User: The target is a class IV aminotransferase from Burkholderiales.

Target sequence: MNTNLEILETLALKEGRWQNWALHWARLQITAQHFRYPLMQMQLESDMERMARQTHAMGEWRVRLALSITGEVQITAEPLPPTVQPVALQLAHQPIANAVAHSDVVLFKTSVRQHYDAFKPRSAGIFDIVLFNEDGQITEGTRGNIAVQLDGRWVTPPLQCGLLPGVGRALALSQGRLTEQVVTLQEASHASGWAFINSLRGWLDARLIA

Starting minibinder: MKKLSDKYSDKEKEIFEKHYPIFVQFAKEKGLFEGDNPEELLELLKEKGISVEEFLEKANKYYEEEPF

Predicted structure:
Amino acid sequence: MNTNLEILETLALKEGRWQNWALHWARLQITAQHFRYPLMQMQLESDMERMARQTHAMGEWRVRLALSITGEVQITAEPLPPTVQPVALQLAHQPIANAVAHSDVVLFKTSVRQHYDAFKPRSAGIFDIVLFNEDGQITEGTRGNIAVQLDGRWVTPPLQCGLLPGVGRALALSQGRLTEQVVTLQEASHASGWAFINSLRGWLDARLIA
Amino acid sequence: MKKLSDKYSDKEKEIFEKHYPIFVQFAKEKGLFEGDNPEELLELLKEKGISVEEFLEKANKYYEEEPF
Repeated sequence: MNTNLEILETLALKEGRWQNWALHWARLQITAQHFRYPLMQMQLESDMERMARQTHAMGEWRVRLALSITGEVQITAEPLPPTVQPVALQLAHQPIANAVAHSDVVLFKTSVRQHYDAFKPRSAGIFDIVLFNEDGQITEGTRGNIAVQLDGRWVTPPLQCGLLPGVGRALALSQGRLTEQVVTLQEASHASGWAFINSLRGWLDARLIA
Repeated sequence: MKKLSDKYSDKEKEIFEKHYPIFVQFAKEKGLFEGDNPEELLELLKEKGISVEEFLEKANKYYEEEPF
């Protein structure tokens, strides 16, 4: 058992308002239950409210919640500058192994991330790497979900391809902006558009770099 | 990537050459740097007194903490 594993949630705090907290709380709760970590909702939300009303009431912040095995949550914040768009994406040189793609370290947001370390940008200016599984199906980025425009429709790989169900992805699906569809490497080569999605940064226009 | 000048130690060069794409992207996302030139970033880090080892640790933690 890795006693140093932290359960992570990263979200935006904008002008004193927590972005997508209900979805982040739901994911945090599911992950904490899966790993059997105590989670003290009232204390956490009290600390978050104090931060939003007092120390970080103005501006846009990237806020990290790290839940330890003791149930203690560390909350840290840093400024969130705008993300210049479009963001550049680079296709991975190799698939992510199916055993890894369908594992707990992909399905849940934790501090265990060494499986993504093999998928680093190969040149300056690359925002993230587009992963695919051994069946040649697009899965996700290393820090967000992927959307692809095929025949005028925006689609995102379904969970069964091996990806973290991101908060931004869930929101886009609920709003009808996306539908789930398997995207093969061949289909991706004919895509008319790319997007990178996470809760912190929202929907980012993207381009795939050859 | 352009070869780094001899004013940097062998260790600094090795770390920076291995990790420069994530260094550049991290620095840009933090608002610290606007270019794509790795040597210009390395000079900025030296001016600010930030070691490449320290910068690597910060970059790795930043990407570890990014949400989906």

Advisor: All structures and binding effects described here come from prediction rather than laboratory measurement.

User: The first step is p.Glu29Pro. In the binder's first helix, Glu29 lies against target Phe127 and forms salt bridges with Arg143 and Arg201. Is the mutation worth keeping?

Advisor: No, predicted binding declines sharply. The variant cannot be placed reliably on the target. Proline removes the negative charge and probably distorts the helix. The starting design remains the template, the best design so far.

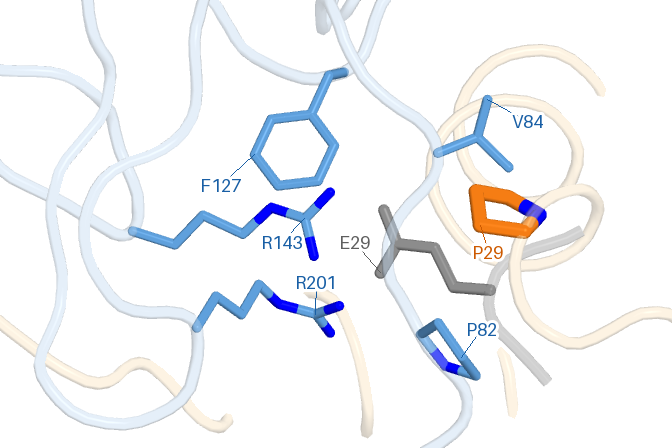
The p.Glu29Pro variant overlaid on the template's pose, with the old side chain gray, the new one orange, and target residues including Phe127, Arg143 and Arg201 blue. Dashes in these pictures mark polar contacts in a single prediction; the text goes by what most predictions agree on, which may be fewer bonds.

User: Binder loop residue Gly31 grazes target Pro81. What happens with p.Gly31Ala?

Advisor: Binding probably stays level. Alanine rests more fully against Pro81, but one extra methyl group apparently adds little. The template keeps glycine.

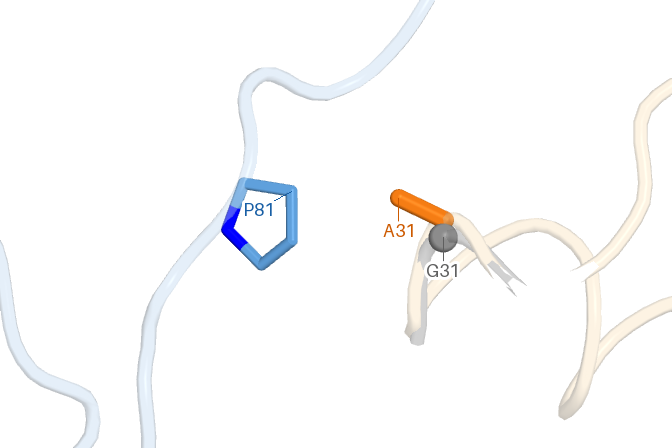
The p.Gly31Ala mutation beside target Pro81.

User: In the binder's tail, Pro67 touches target Thr10 and Leu200, and its backbone hydrogen-bonds to Asn198. What is the expected outcome of p.Pro67Thr?

Advisor: Binding is likely improved, and Thr67 joins the template. It contacts target Leu8, Glu9, Thr10 and Lys109, and hydrogen-bonds to Arg27 and the Thr10 backbone. Its small, hydroxyl-bearing side chain seems to satisfy polar groups that proline cannot.

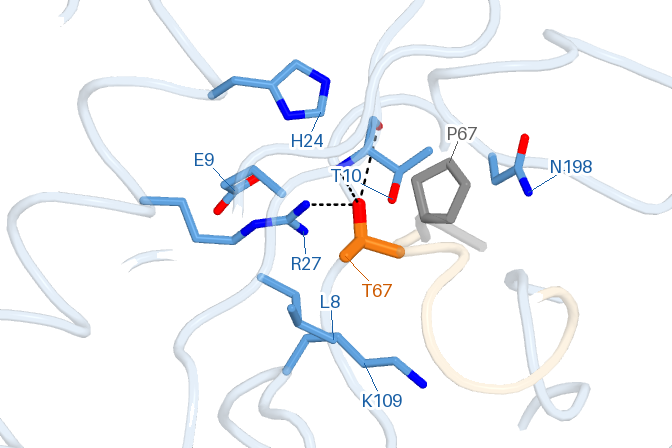
The p.Pro67Thr mutation among target Leu8, Glu9, Thr10, Arg27 and Lys109.

User: Next come p.Asn60Asp and p.Glu66Leu together. Binder Asn60, in the third helix, brushes target Lys120. Tail residue Glu66 pairs with target Arg62, Arg143 and Arg201, touches Leu200 and hydrogen-bonds to Asn198. Is binding lost?

Advisor: Yes, predicted binding falls steeply, and neither is kept. No dependable pose emerges. Putting leucine among arginines in place of an acid is the likelier cause, though this step cannot separate the mutations.

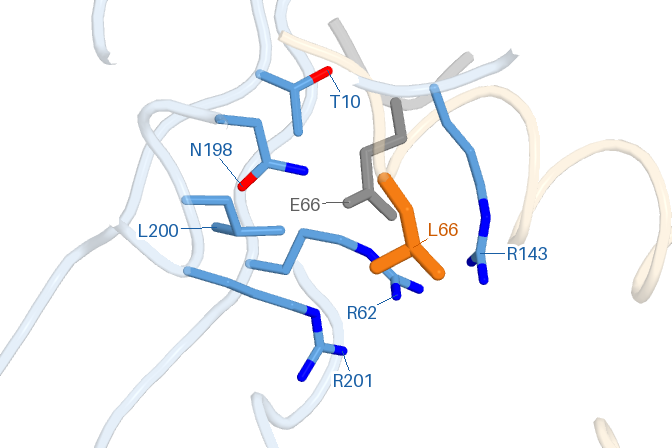
The p.Glu66Leu mutation with target Arg62, Arg143, Asn198 and Arg201.

User: Binder Ile22, in the first helix, touches target Lys120. Binder Glu64, in the third, contacts target Arg113, bonds through its backbone to Lys109 and sits near the similarly charged Asp117. What do p.Ile22Met and p.Glu64Lys together do to affinity?

Advisor: They lower predicted affinity greatly, so the template stands. Lys64 gains a salt bridge to Asp117, and its backbone bonds to Arg113 instead. Met22 finds no lasting partner, while binder Pro21 shifts from target Pro121 and Ser123 to Gly125. Disturbed first-helix packing may outweigh the new charge pair, but neither mutation can be blamed alone.

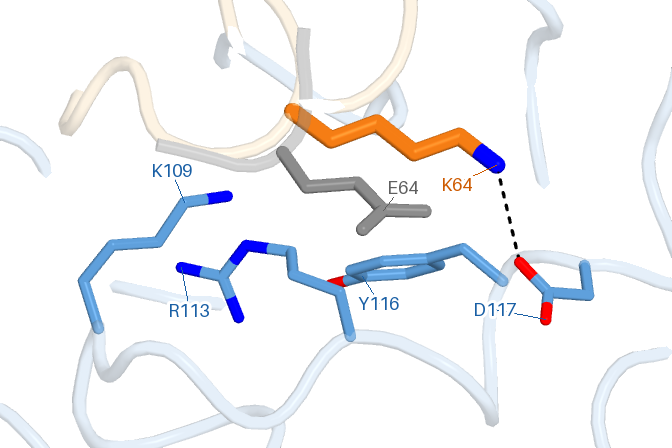
The p.Glu64Lys mutation near target Lys109, Arg113 and Asp117.

User: In the binder's third helix, Tyr63 leans on target Arg143, while Glu65 forms a salt bridge with target Arg64 and a backbone hydrogen bond to Thr10. Would p.Tyr63Trp with p.Glu65Asn be worth adopting?

Advisor: No, modelled binding is far weaker. Trp63 adds contact with target Pro121, while Asn65 reduces the salt bridge to a hydrogen bond. Lost charge, added bulk or both could be responsible.

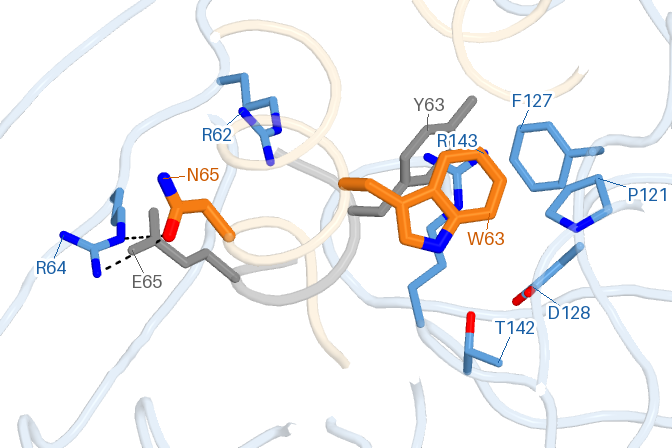
The p.Tyr63Trp and p.Glu65Asn mutations with target Arg64, Pro121, Asp128 and Arg143.

User: Gln25, in the binder's first helix, rests on target Ile126 and Phe127. What happens with p.Gln25Phe?

Advisor: Binding probably improves, and Phe25 is carried forward. Its ring meets target Phe127 and Arg143, whose flat groups plausibly suit an aromatic partner. Binder Tyr63 also gains hydrogen bonds to target Asp128 and the Phe127 backbone, although binder Glu29 loses its Arg143 salt bridge.

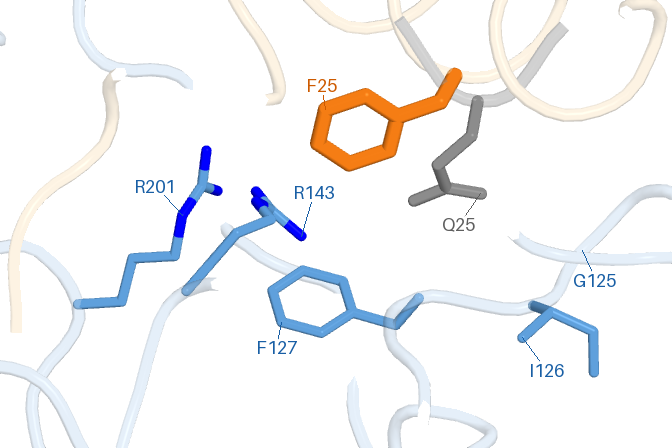
The p.Gln25Phe mutation beside target Ile126, Phe127 and Arg143.

User: Binder Thr67 sits against target Leu8, Glu9 and Lys109 and hydrogen-bonds with Thr10. How is p.Thr67Lys expected to compare with the template?

Advisor: Binding is likely much impaired, so threonine stays. Lysine reaches toward target Tyr116, Thr142, Arg143 and Leu164 and pairs with Glu140. Those contacts apparently cannot replace the close fit at Thr10.

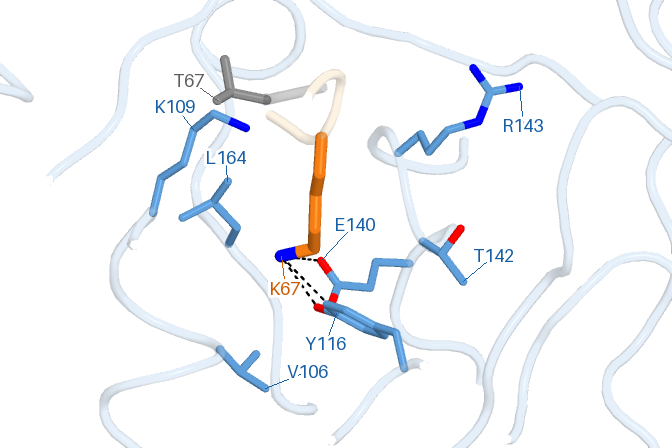
The p.Thr67Lys mutation among target Lys109, Tyr116, Glu140 and Thr142.

User: Binder Glu64, still near target Asp117, now pairs with Lys120, and its backbone bonds to Lys109 and Arg113. Is binding lost with p.Glu64Val?

Advisor: No, it is predicted to be preserved, though the template keeps glutamate. Valine retains the Lys109 backbone bond and packing against Arg113. Losing both attraction to Lys120 and repulsion from Asp117 may roughly cancel out.

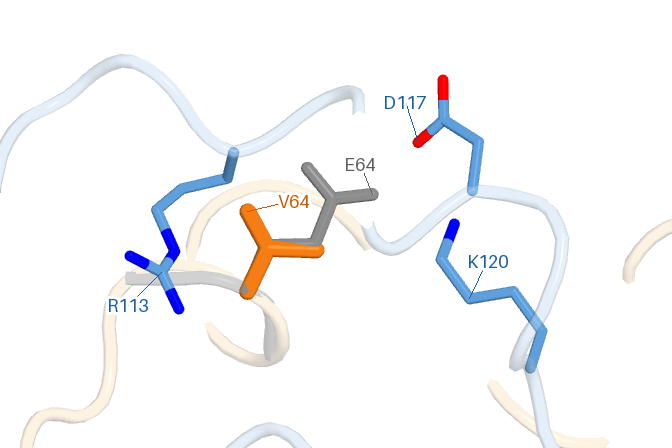
The p.Glu64Val mutation near target Arg113, Asp117 and Lys120.

User: Tyr62, in the binder's third helix, lies against target Glu78 and Arg62, with a backbone hydrogen bond to the latter. What does p.Tyr62Arg do to affinity?

Advisor: It lowers computed affinity drastically and is dropped. The binder's placement becomes uncertain. Plausibly the ring's packing is missed, and a positive charge is unwelcome beside the target's arginines.

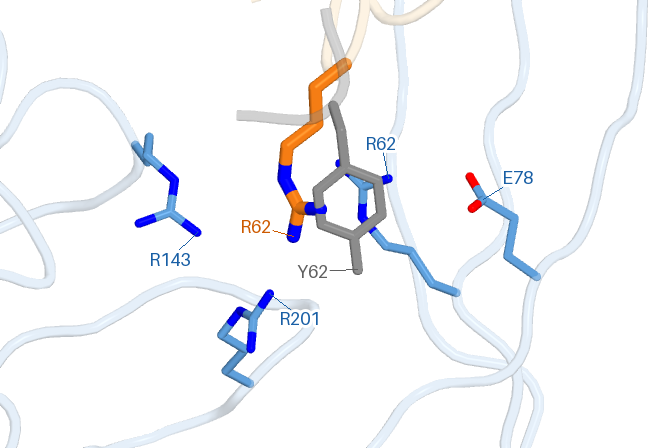
The p.Tyr62Arg variant overlaid on the template's pose, near target Arg62 and Glu78.

User: Binder Glu29 now touches target Pro81 and pairs with Arg201. Would p.Glu29Leu be worth keeping?

Advisor: No, predicted binding declines severely, leaving no trustworthy pose. Leucine suits helices, so the lost carboxylate, common to this and the proline variant, looks important.

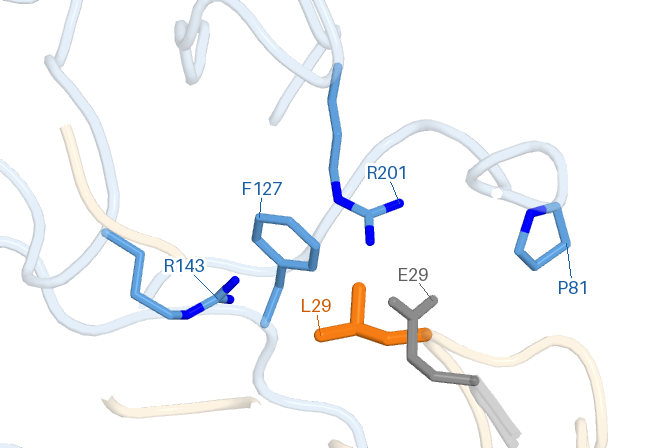
The p.Glu29Leu mutation with target Pro81, Phe127, Arg143 and Arg201.

User: Binder Phe25 nestles against target Phe127 and Arg143. What happens with p.Phe25Ile?

Advisor: Binding probably deteriorates a great deal, so phenylalanine stays. There is no reliable pose to inspect, but hydrophobicity alone seems insufficient: branched isoleucine lacks the ring's flat face and reach.

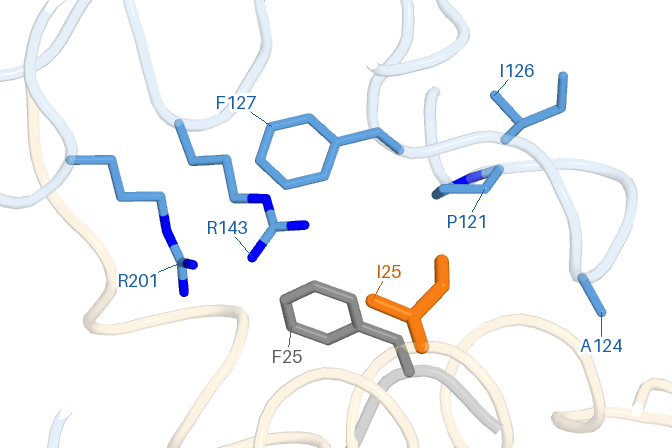
The p.Phe25Ile mutation near target Ile126, Phe127 and Arg143.

User: In the binder's first helix, Tyr20 touches target Ala124, while Val24 has no consistent contact. What is expected from p.Tyr20Trp plus p.Val24Ser?

Advisor: Binding is likely improved, and both enter the template. Each new residue only skims Ala124, while binder Glu65 gains packing against target Arg113. These contacts do not really explain the gain, and neither mutation can be credited alone.

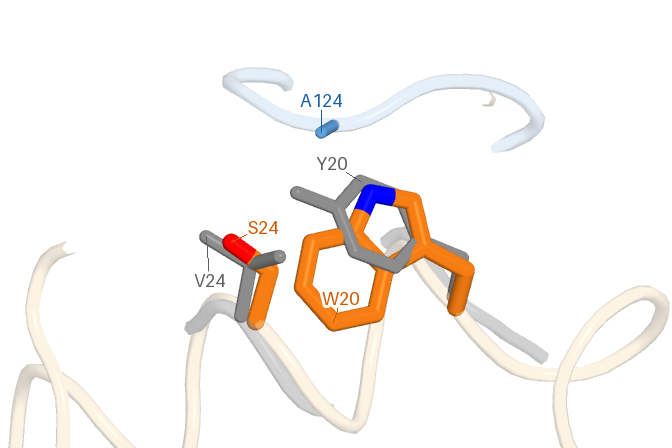
The p.Tyr20Trp and p.Val24Ser mutations beside target Ala124.

User: Binder Glu29 still meets target Pro81 and Arg201. Binder Thr67 contacts target Leu8, Glu9 and Lys109 and hydrogen-bonds with Thr10 and Arg27. Is binding lost with p.Glu29Asp plus p.Thr67Asn?

Advisor: Yes, modelled binding drops heavily, and neither is retained. Asp29 keeps the Arg201 salt bridge but leaves Pro81. Asn67 gives up Leu8, Glu9 and threonine's hydrogen bonds, gaining a backbone bond to target Asn198. Side-chain length and shape may matter at either position or both.

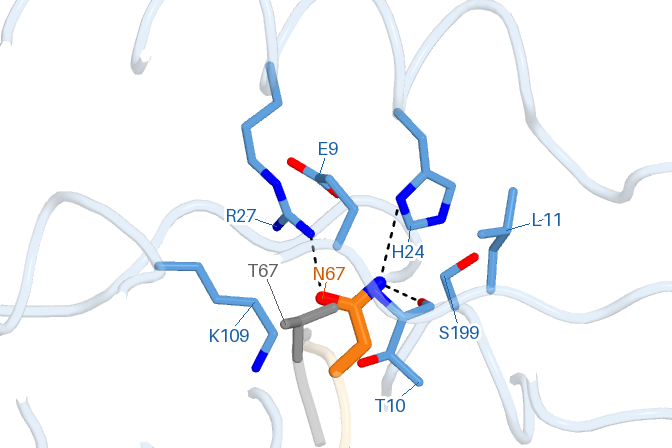
The p.Thr67Asn mutation among target Glu9, Thr10, Arg27 and Lys109.

User: Binder Tyr63 rests on target Pro121 and Arg143 and hydrogen-bonds to Asp128 and the Phe127 backbone. What does p.Tyr63Phe do to affinity?

Advisor: It lowers predicted affinity sharply, so tyrosine stays. Phenylalanine preserves the packing but loses those hydrogen bonds, suggesting that the hydroxyl is an anchor. Binder Glu64 and Glu65 also lose salt bridges to target Arg113.

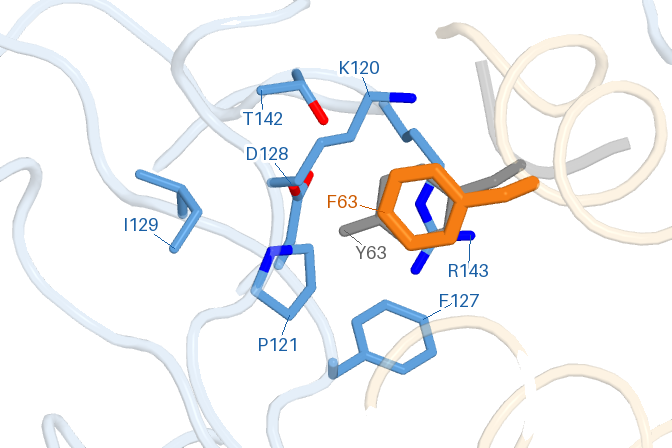
The p.Tyr63Phe mutation with target Pro121, Phe127, Asp128 and Arg143.

User: Which design is best overall?

Advisor: The template carrying p.Tyr20Trp, p.Val24Ser, p.Gln25Phe and p.Pro67Thr, which is predicted to bind far better than the starting design.

Final sequence: MKKLSDKYSDKEKEIFEKHWPIFSFFAKEKGLFEGDNPEELLELLKEKGISVEEFLEKANKYYEEETF

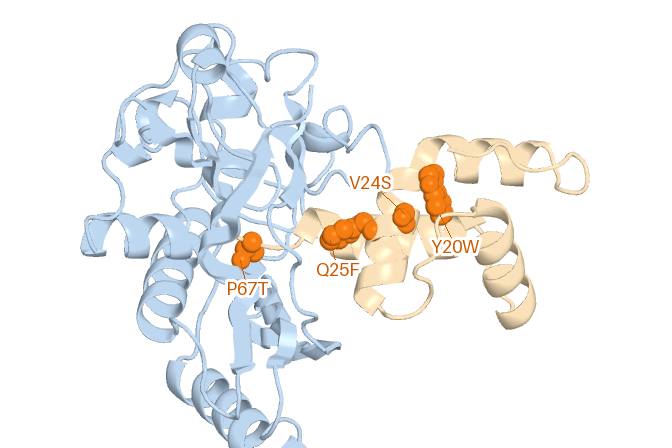
The final complex, with the target pale blue, the binder pale orange and the changed side chains as orange spheres.

User: What does this target want from a binder?

Advisor: The predictions favor acids and aromatic rings facing its arginine-rich surface. That means binder Glu29 against target Arg201 and, judging from paired mutations, probably binder Glu65 and Glu66 against the neighboring arginines. The favored binder rings are Phe25, Tyr62 and Tyr63, the last with its hydroxyl reaching target Asp128 and the Phe127 backbone.

In the tail, they favor small, polar Thr67 beside target Thr10. Binder Phe68 packs extensively around target Thr142 and Leu164, though no step tests it. Binder Trp20 and Ser24 are favored as a pair for unclear reasons, while position 31 tolerates alanine and 64 valine.

The predictions argue against proline or leucine at binder position 29, isoleucine at 25, arginine at 62, lysine at 67 and removing the hydroxyl at 63. A new salt bridge does not ensure better predicted binding when existing contacts are lost along the way.